Client: My target is yeast transcription initiation factor TFIID subunit 14: GSHMVATVKRTIRIKTQQHILPEVPPVENFPVRQWSIEIVLLDDEGKEIPATIFDKVIYHLHPTFANPNRTFTDPPFRIEEQGWGGFPLDISVFLLEKAGERKIPHDLNFLQESYEVEHVIQIPLNKPLLTEELAKSGST

The starting binder is an antibody Fv: VH: EVQLVQSGAEVKKPGASVKVSCKASGYTFTNYSMHWVRQAPGQGLEWIGGILFYYRKTIYRRKFQGRVTMTADTSTSTVYMELSSLRSEDTAVYYCARSSRLALAYWGQGTLVTVSS VL: DVQVTQSPSSLSASVGDRVTITCRSSQSVKFFDGIDFLSWYLHKPGKAPQLLIYEASKRASGVPDRFSGSGSGTDFTLTISSLQPEDFATYYCMQASMISPTFGQGTKVEIK

Predicted complex (target, then binder):
Amino acid sequence: GSHMVATVKRTIRIKTQQHILPEVPPVENFPVRQWSIEIVLLDDEGKEIPATIFDKVIYHLHPTFANPNRTFTDPPFRIEEQGWGGFPLDISVFLLEKAGERKIPHDLNFLQESYEVEHVIQIPLNKPLLTEELAKSGST
Amino acid sequence: EVQLVQSGAEVKKPGASVKVSCKASGYTFTNYSMHWVRQAPGQGLEWIGGILFYYRKTIYRRKFQGRVTMTADTSTSTVYMELSSLRSEDTAVYYCARSSRLALAYWGQGTLVTVSS
Amino acid sequence: DVQVTQSPSSLSASVGDRVTITCRSSQSVKFFDGIDFLSWYLHKPGKAPQLLIYEASKRASGVPDRFSGSGSGTDFTLTISSLQPEDFATYYCMQASMISPTFGQGTKVEIK
Repeated sequence: GSHMVATVKRTIRIKTQQHILPEVPPVENFPVRQWSIEIVLLDDEGKEIPATIFDKVIYHLHPTFANPNRTFTDPPFRIEEQGWGGFPLDISVFLLEKAGERKIPHDLNFLQESYEVEHVIQIPLNKPLLTEELAKSGST
Repeated sequence: EVQLVQSGAEVKKPGASVKVSCKASGYTFTNYSMHWVRQAPGQGLEWIGGILFYYRKTIYRRKFQGRVTMTADTSTSTVYMELSSLRSEDTAVYYCARSSRLALAYWGQGTLVTVSS
Repeated sequence: DVQVTQSPSSLSASVGDRVTITCRSSQSVKFFDGIDFLSWYLHKPGKAPQLLIYEASKRASGVPDRFSGSGSGTDFTLTISSLQPEDFATYYCMQASMISPTFGQGTKVEIK
């Protein structure tokens, strides 16, 4: 980035849920689970709002999944899948107006039924529509 | 009890193809992946590839990519491995092996494939 | 690609000896909620390989308790506490933390 481009910080929350599917036979002697991931933005009061600062999200899943790079365009960018093991993944979020990609590491695990992880990202203020959306979650 | 029974020994000429079968019984066929492993004379165990039924994906070791095809017939609980463009280096005992918790827990009896002119 | 290296390549031992074989993976085999996907096999000429240890330290069904596995991450050990006549064989470790399993090169245990 240029030294002349102003930025702001925003906090995203990655929300993960999972549960065992007892009607599905175990695979490799592991229980099969359904899991989901969603992404939200936090406003300056810490409340969840839609992450409309992104025009798409790509989940880079484990190679065992068909079409492991999964693209979503609408908040909360929800992915839902079944599997028998957790794995680390990268999540690519794309800012409006091609203002940049941020790769966010995430650990999909089955230690808790539900968990949330927060990440702070820096966002440039040089794109008009993006700046308009940023105003919904805090100062610009 | 889990059993894996393989087809009999094969003698082939260089450039030919061989297709080895492995009939599974004693478990729900599609709940576990099936792998092929070989041992050439004087060599260690070498993984060739596997069918991951849950993921509907077949994976091959890179050095065999393009020469090996692994298929399954779920109605007969049988997997097949076909290796083409055979060379003398392909002379080996070929094993099918069923995984459990990603370890190769059950093995077929082995099929000797001899490639000679 | 994950590389798996065993040490030693061969050893000579007597019945009753304690035998230790090591296995090193170029990448961690820890995957799927902290499980080490490292397994150990016994192989004799003319016979199918036999699973001894899975998940680094768990004995497979029917495997005598003289066989034990230990280690985590990248460094693993198979121990035979008191070698028996039927234990003279070649031993292999295998990682399966990725979808492409890899065997070590093997360790031949010979009578001497």

How does it sit?

Consultant: All structures and binding effects here are computed, not measured, and may be mistaken. H: and L: mark the binder's heavy and light chains, each numbered sequentially; target residues have no prefix.

The first and third heavy-chain loops surround E28 and N29 with hydrogen bonds. H:Y54, H:Y55 and H:L102 lie against W84, while the light chain reaches F30, H62 to T64, G85, G86 and F110.

Client: L:F31 only grazes G86 and P88. Does L:F31Y give the target a stronger partner?

Consultant: No, an equivalent one is predicted. The tyrosine hydrogen-bonds to H62 and rests against it and F87, without evident benefit. The starting design remains the incumbent, the best so far.

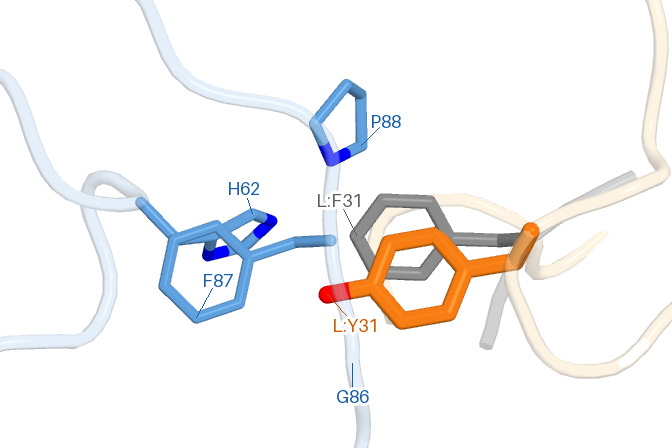
L:F31Y is shown with H62, G86, F87 and P88, the old side chain gray, the new one orange and target residues blue. These views use one predicted model apiece and draw its polar contacts as dashes; the description keeps to bonds found in a majority of the models.

Client: H:N31 shares a backbone hydrogen bond with E28, and H:Y54 touches V27 and W84. How does H:N31F/H:Y54L compare with the incumbent?

Consultant: It falls short in predicted affinity. Neither new side chain can be placed reliably, so the cause is unclear.

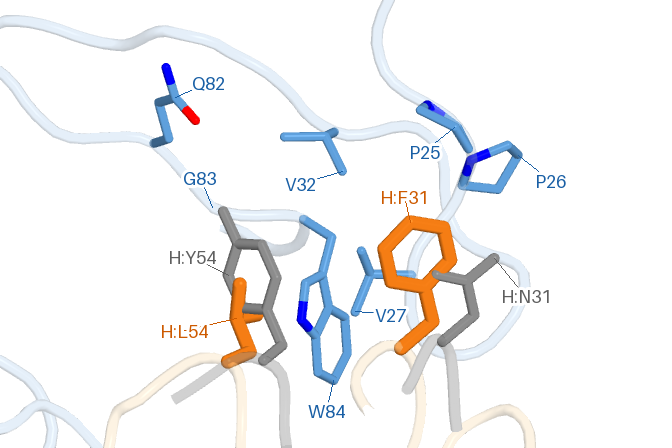
H:N31F/H:Y54L is shown with P25, P26, V27 and W84.

Client: At positions we have seen, H:Y54 meets V27 and W84, and L:F31 skims G86 and P88. Evaluate H:Y54F/L:F31Y.

Consultant: There is no discernible effect on computed affinity. H:F54 covers V27, V32, Q82, G83 and W84, and L:Y31 bonds to the backbone of G85 and G86. Broader contact brings no clear gain, so neither is kept.

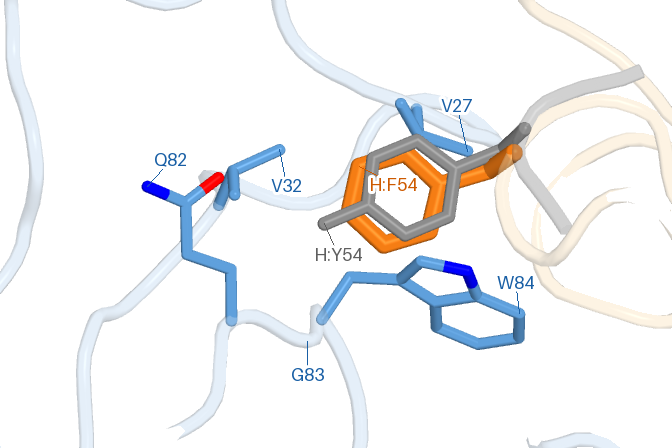
H:Y54F is shown with V27, V32, Q82, G83 and W84.

Client: H:Y32 lies against E28 and N29, hydrogen-bonding to the latter. Would H:Y32W be a stronger or weaker candidate?

Consultant: Neither; it is modelled as equivalent. Tryptophan preserves the packing, although both this position and H:S100 lose their bonds to N29. Perhaps the ring matters more than the hydroxyl.

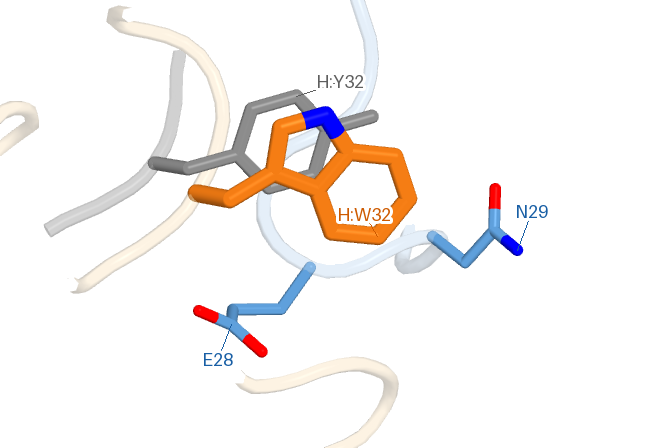
H:Y32W appears beside E28 and N29.

Client: H:S33 bonds to E28 through both backbone and side chain. Could you check whether H:S33N makes a stronger partner?

Consultant: Yes, a stronger one is predicted, and it becomes the incumbent. Asparagine keeps the backbone bond and packs against E28 in place of the hydroxyl's bond. Its larger amide may fill the space around the glutamate better.

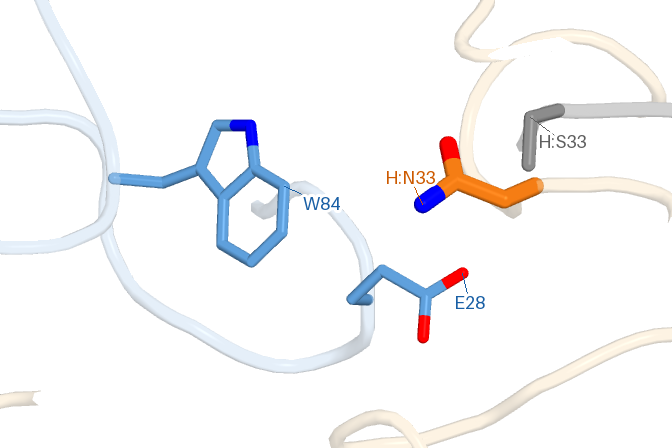
H:S33N appears beside E28 and W84.

Client: H:S100 bonds to N29 and, through its backbone, to E28. How does the H:S100D variant compare?

Consultant: It closely matches the incumbent in predicted affinity and is set aside. Aspartate makes the same bonds, which may explain the tie.

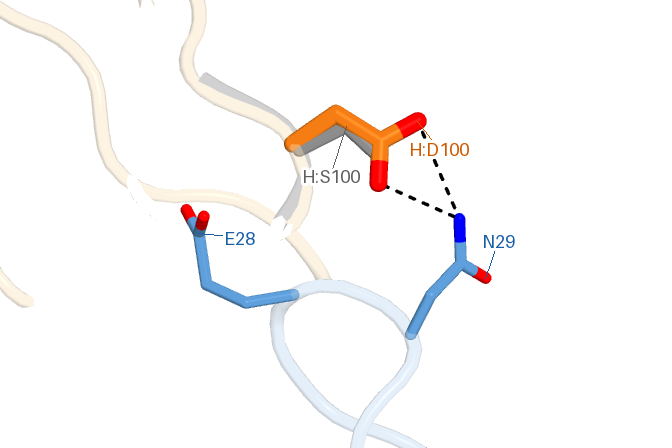
H:S100D is drawn with E28 and N29.

Client: H:S99 hydrogen-bonds to E28. Evaluate the effect of H:S99D.

Consultant: Predicted affinity decreases sharply. No dependable structure emerges, but swapping a hydrogen-bond donor for a negative charge beside the glutamate probably causes repulsion.

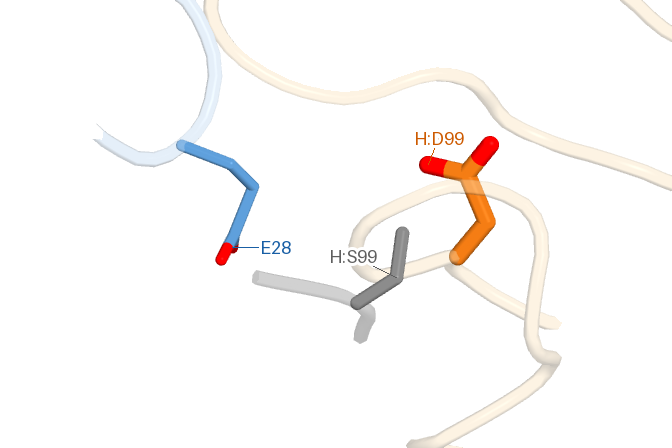
H:S99D is drawn with E28.

Client: H:N31 has its backbone bond to E28, and L:E55 just brushes F30. Would H:N31I/L:E55V be stronger or weaker?

Consultant: Weaker, the prediction suggests. H:I31 keeps the bond, L:V55 makes no lasting contact, and H:Y54 loses a contact with G83. Exposing greasy side chains where polar ones sat may cost something, but neither replacement can be singled out.

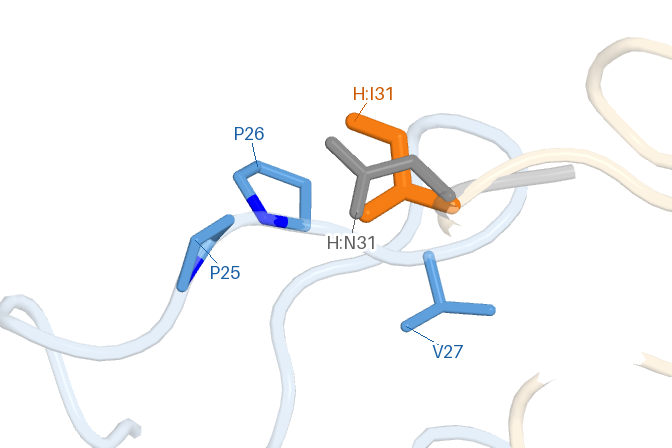
H:N31I is shown near P25, P26 and V27.

Client: H:S100 bonds to E28 and N29, while L:I99 now touches H62 and P63. Does H:S100D/L:I99L give the target a stronger partner?

Consultant: Yes, by prediction, and both join H:N33 in the incumbent. H:D100 keeps the serine's bonds, L:L99 reaches W84, and H:N33 gains a bond to E28, though some packing on N29 and G83 goes. Since H:S100D alone is neutral, leucine's different branching probably helps, by itself or together with the aspartate.

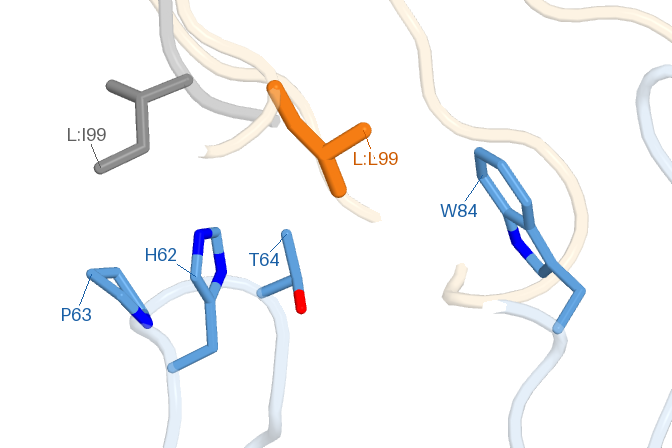
L:I99L is shown with H62, P63, T64 and W84.

Client: H:Y54 now touches V27, V32 and W84 and bonds to Q82; H:R56 has no stable target contact. How does H:Y54F/H:R56V compare?

Consultant: It outperforms the incumbent in modelled affinity and takes its place. H:F54 trades the hydrogen bond for packing on Q82 and G83, H:V56 stays off the target, and H:D100 loses its backbone bond to E28. Phenylalanine may suit this largely nonpolar patch, but the earlier variant containing it only ties, so H:R56V or the changed surroundings could matter.

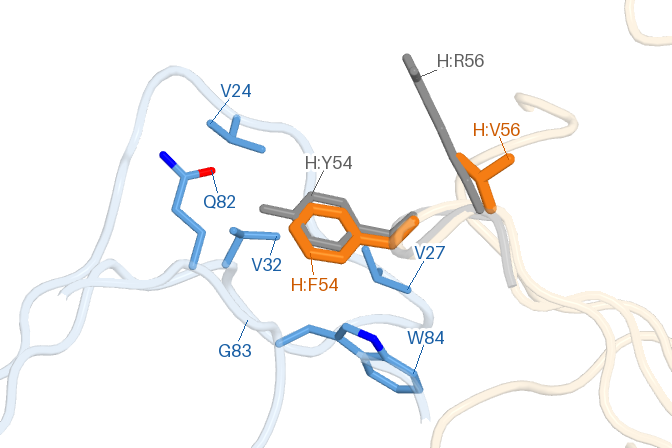
H:Y54F/H:R56V is shown with V27, V32, Q82, G83 and W84.

Client: H:D100 bonds to N29, and L:L99 sits against H62 and W84. Evaluate H:D100S/L:L99I.

Consultant: Computed affinity decreases. Serine bonds to E28 through its backbone, isoleucine touches only P63, and L:D33 lets go of F110. Losing the W84 contact may contribute, though the replacements are not separated here.

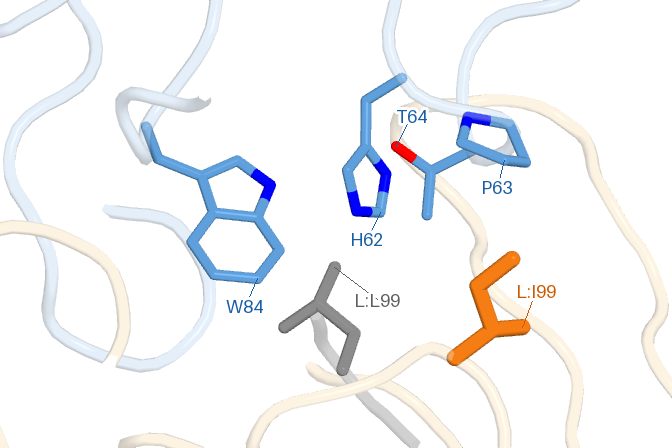
L:L99I appears with H62, P63, T64 and W84.

Client: H:Y32 rests on E28, and L:L99 on H62 and W84. Would H:Y32R/L:L99I be stronger or weaker?

Consultant: Much weaker, as modelled. Arginine lies along E28 and N29, while isoleucine meets H62, P63 and T64 but misses W84. The bonds from H:D100 to N29 and L:D33 to F110 disappear. A positive charge near E28 apparently does not make up for these changes.

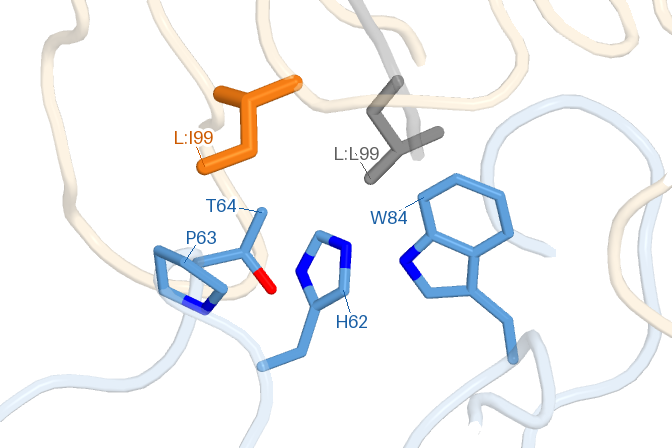
L:L99I is drawn beside H62, P63, T64 and W84.

Client: Given the bond from H:D100 to N29, could you check whether H:D100H makes a stronger partner?

Consultant: No, a weaker one is expected. Histidine makes the backbone bond to E28 but merely leans on N29. A bulky ring without the negative charge seems less suitable here.

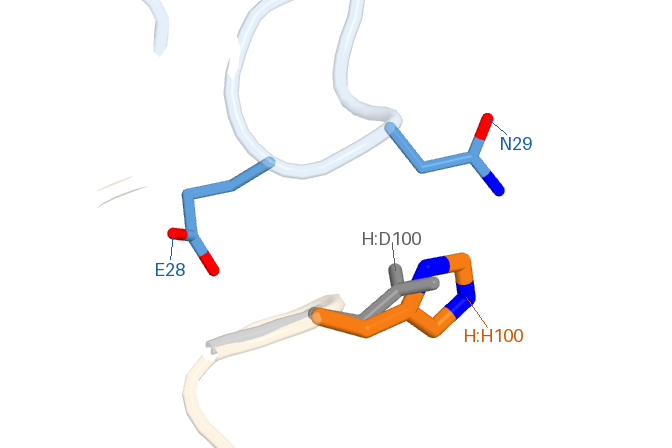
H:D100H is shown with E28 and N29.

Client: H:K57 bonds to the P63 backbone and touches T64; L:F32 covers F30, W84, G85 and G86. How does H:K57L/L:F32Y compare?

Consultant: It falls far short in predicted affinity. Leucine still touches T64 but has no amine to bond with P63. Tyrosine loses F30, and L:L99 slips off W84. Either replacement could be responsible.

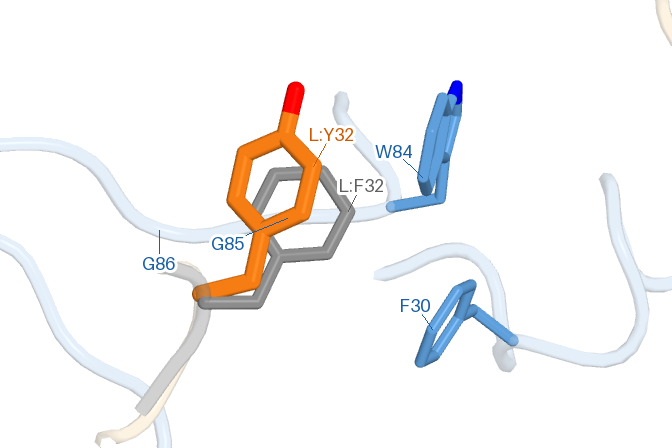
L:F32Y is shown with F30, W84, G85 and G86.

Client: H:F54 spans V27, V32 and Q82 to W84; H:L102 touches W84 and bonds to E28 through its backbone. Evaluate H:F54N/H:L102F.

Consultant: Modelled affinity drops steeply. H:N54 retains only V27, whereas H:F102 keeps the leucine's contacts and adds packing on E28 and F30. Uncovering the nonpolar patch is a plausible cause, but the larger H:F102 could also disturb its neighbours, and H:R101 does lose its bond to N29.

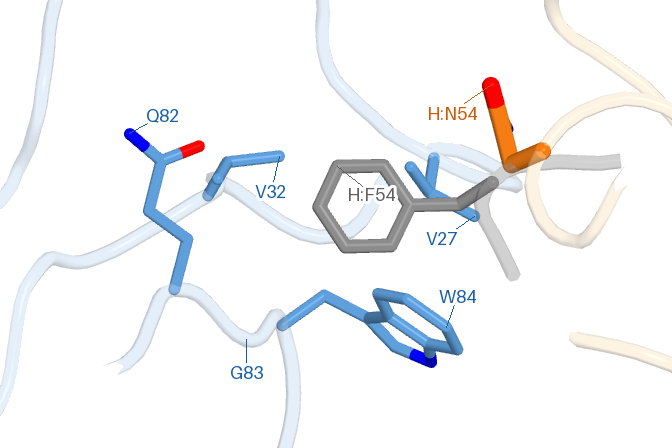
H:F54N appears with V27, V32, Q82, G83 and W84.

Client: H:D100 bonds to N29 in the incumbent. Would H:D100S alone be stronger or weaker?

Consultant: Weaker, according to the prediction. Serine bonds to both E28 and N29, so local contacts do not explain it, although the light chain loses some packing on H62 and F110. With the earlier tie, this suggests that aspartate's advantage depends on the other replacements.

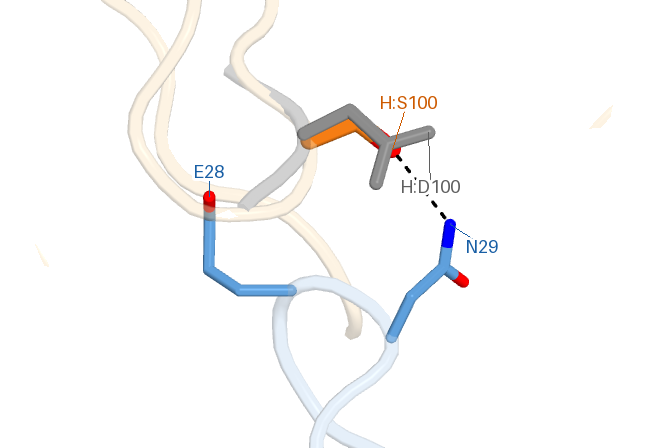
H:D100S appears with E28 and N29.

Client: Which design is best overall?

Consultant: The one carrying H:S33N/H:Y54F/H:R56V/H:S100D/L:I99L. It is predicted to bind far better than the start, with moderate confidence in its interface.

Its sequence is: VH: EVQLVQSGAEVKKPGASVKVSCKASGYTFTNYNMHWVRQAPGQGLEWIGGILFFYVKTIYRRKFQGRVTMTADTSTSTVYMELSSLRSEDTAVYYCARSDRLALAYWGQGTLVTVSS VL: DVQVTQSPSSLSASVGDRVTITCRSSQSVKFFDGIDFLSWYLHKPGKAPQLLIYEASKRASGVPDRFSGSGSGTDFTLTISSLQPEDFATYYCMQASMLSPTFGQGTKVEIK

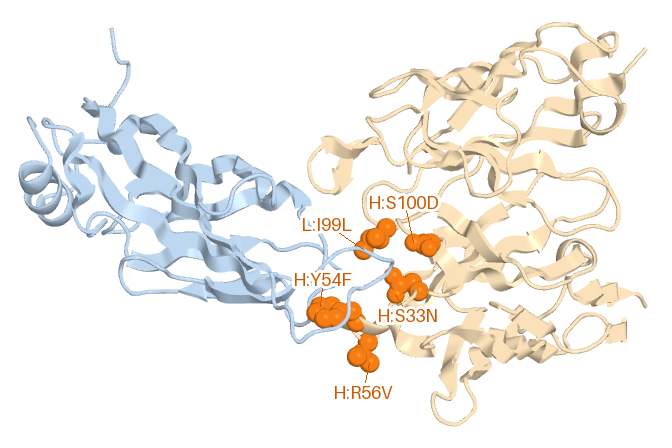
The final complex shows the target in pale blue, the binder in pale orange and the replaced side chains as orange spheres.

Client: What does this target want from a binder?

Consultant: The predictions favor a pocket of hydrogen bonds around E28, built from the neutral polar side chains of H:N33 and H:S99 and backbone groups including those of H:R101 and H:L102. Beside it, they favor an aromatic ring at H:32 and, in the final setting, aspartate at H:100 facing N29.

Around W84 they favor hydrophobic cover: aromatic rings at H:54, H:55 and L:32, and leucines at H:102 and L:99. H:K57 holds the P63 backbone at the edge. Support for these is less direct, coming from paired replacements or, for H:Y55, contacts alone.

The clearest thing to avoid is an acid at H:99. The predictions also disfavor the pairs that remove the ring at H:54 or H:32, put a hydrophobic residue at H:31, or give up H:K57 and L:F32 together. Extra contacts alone, as with L:F31Y, need not improve predicted binding.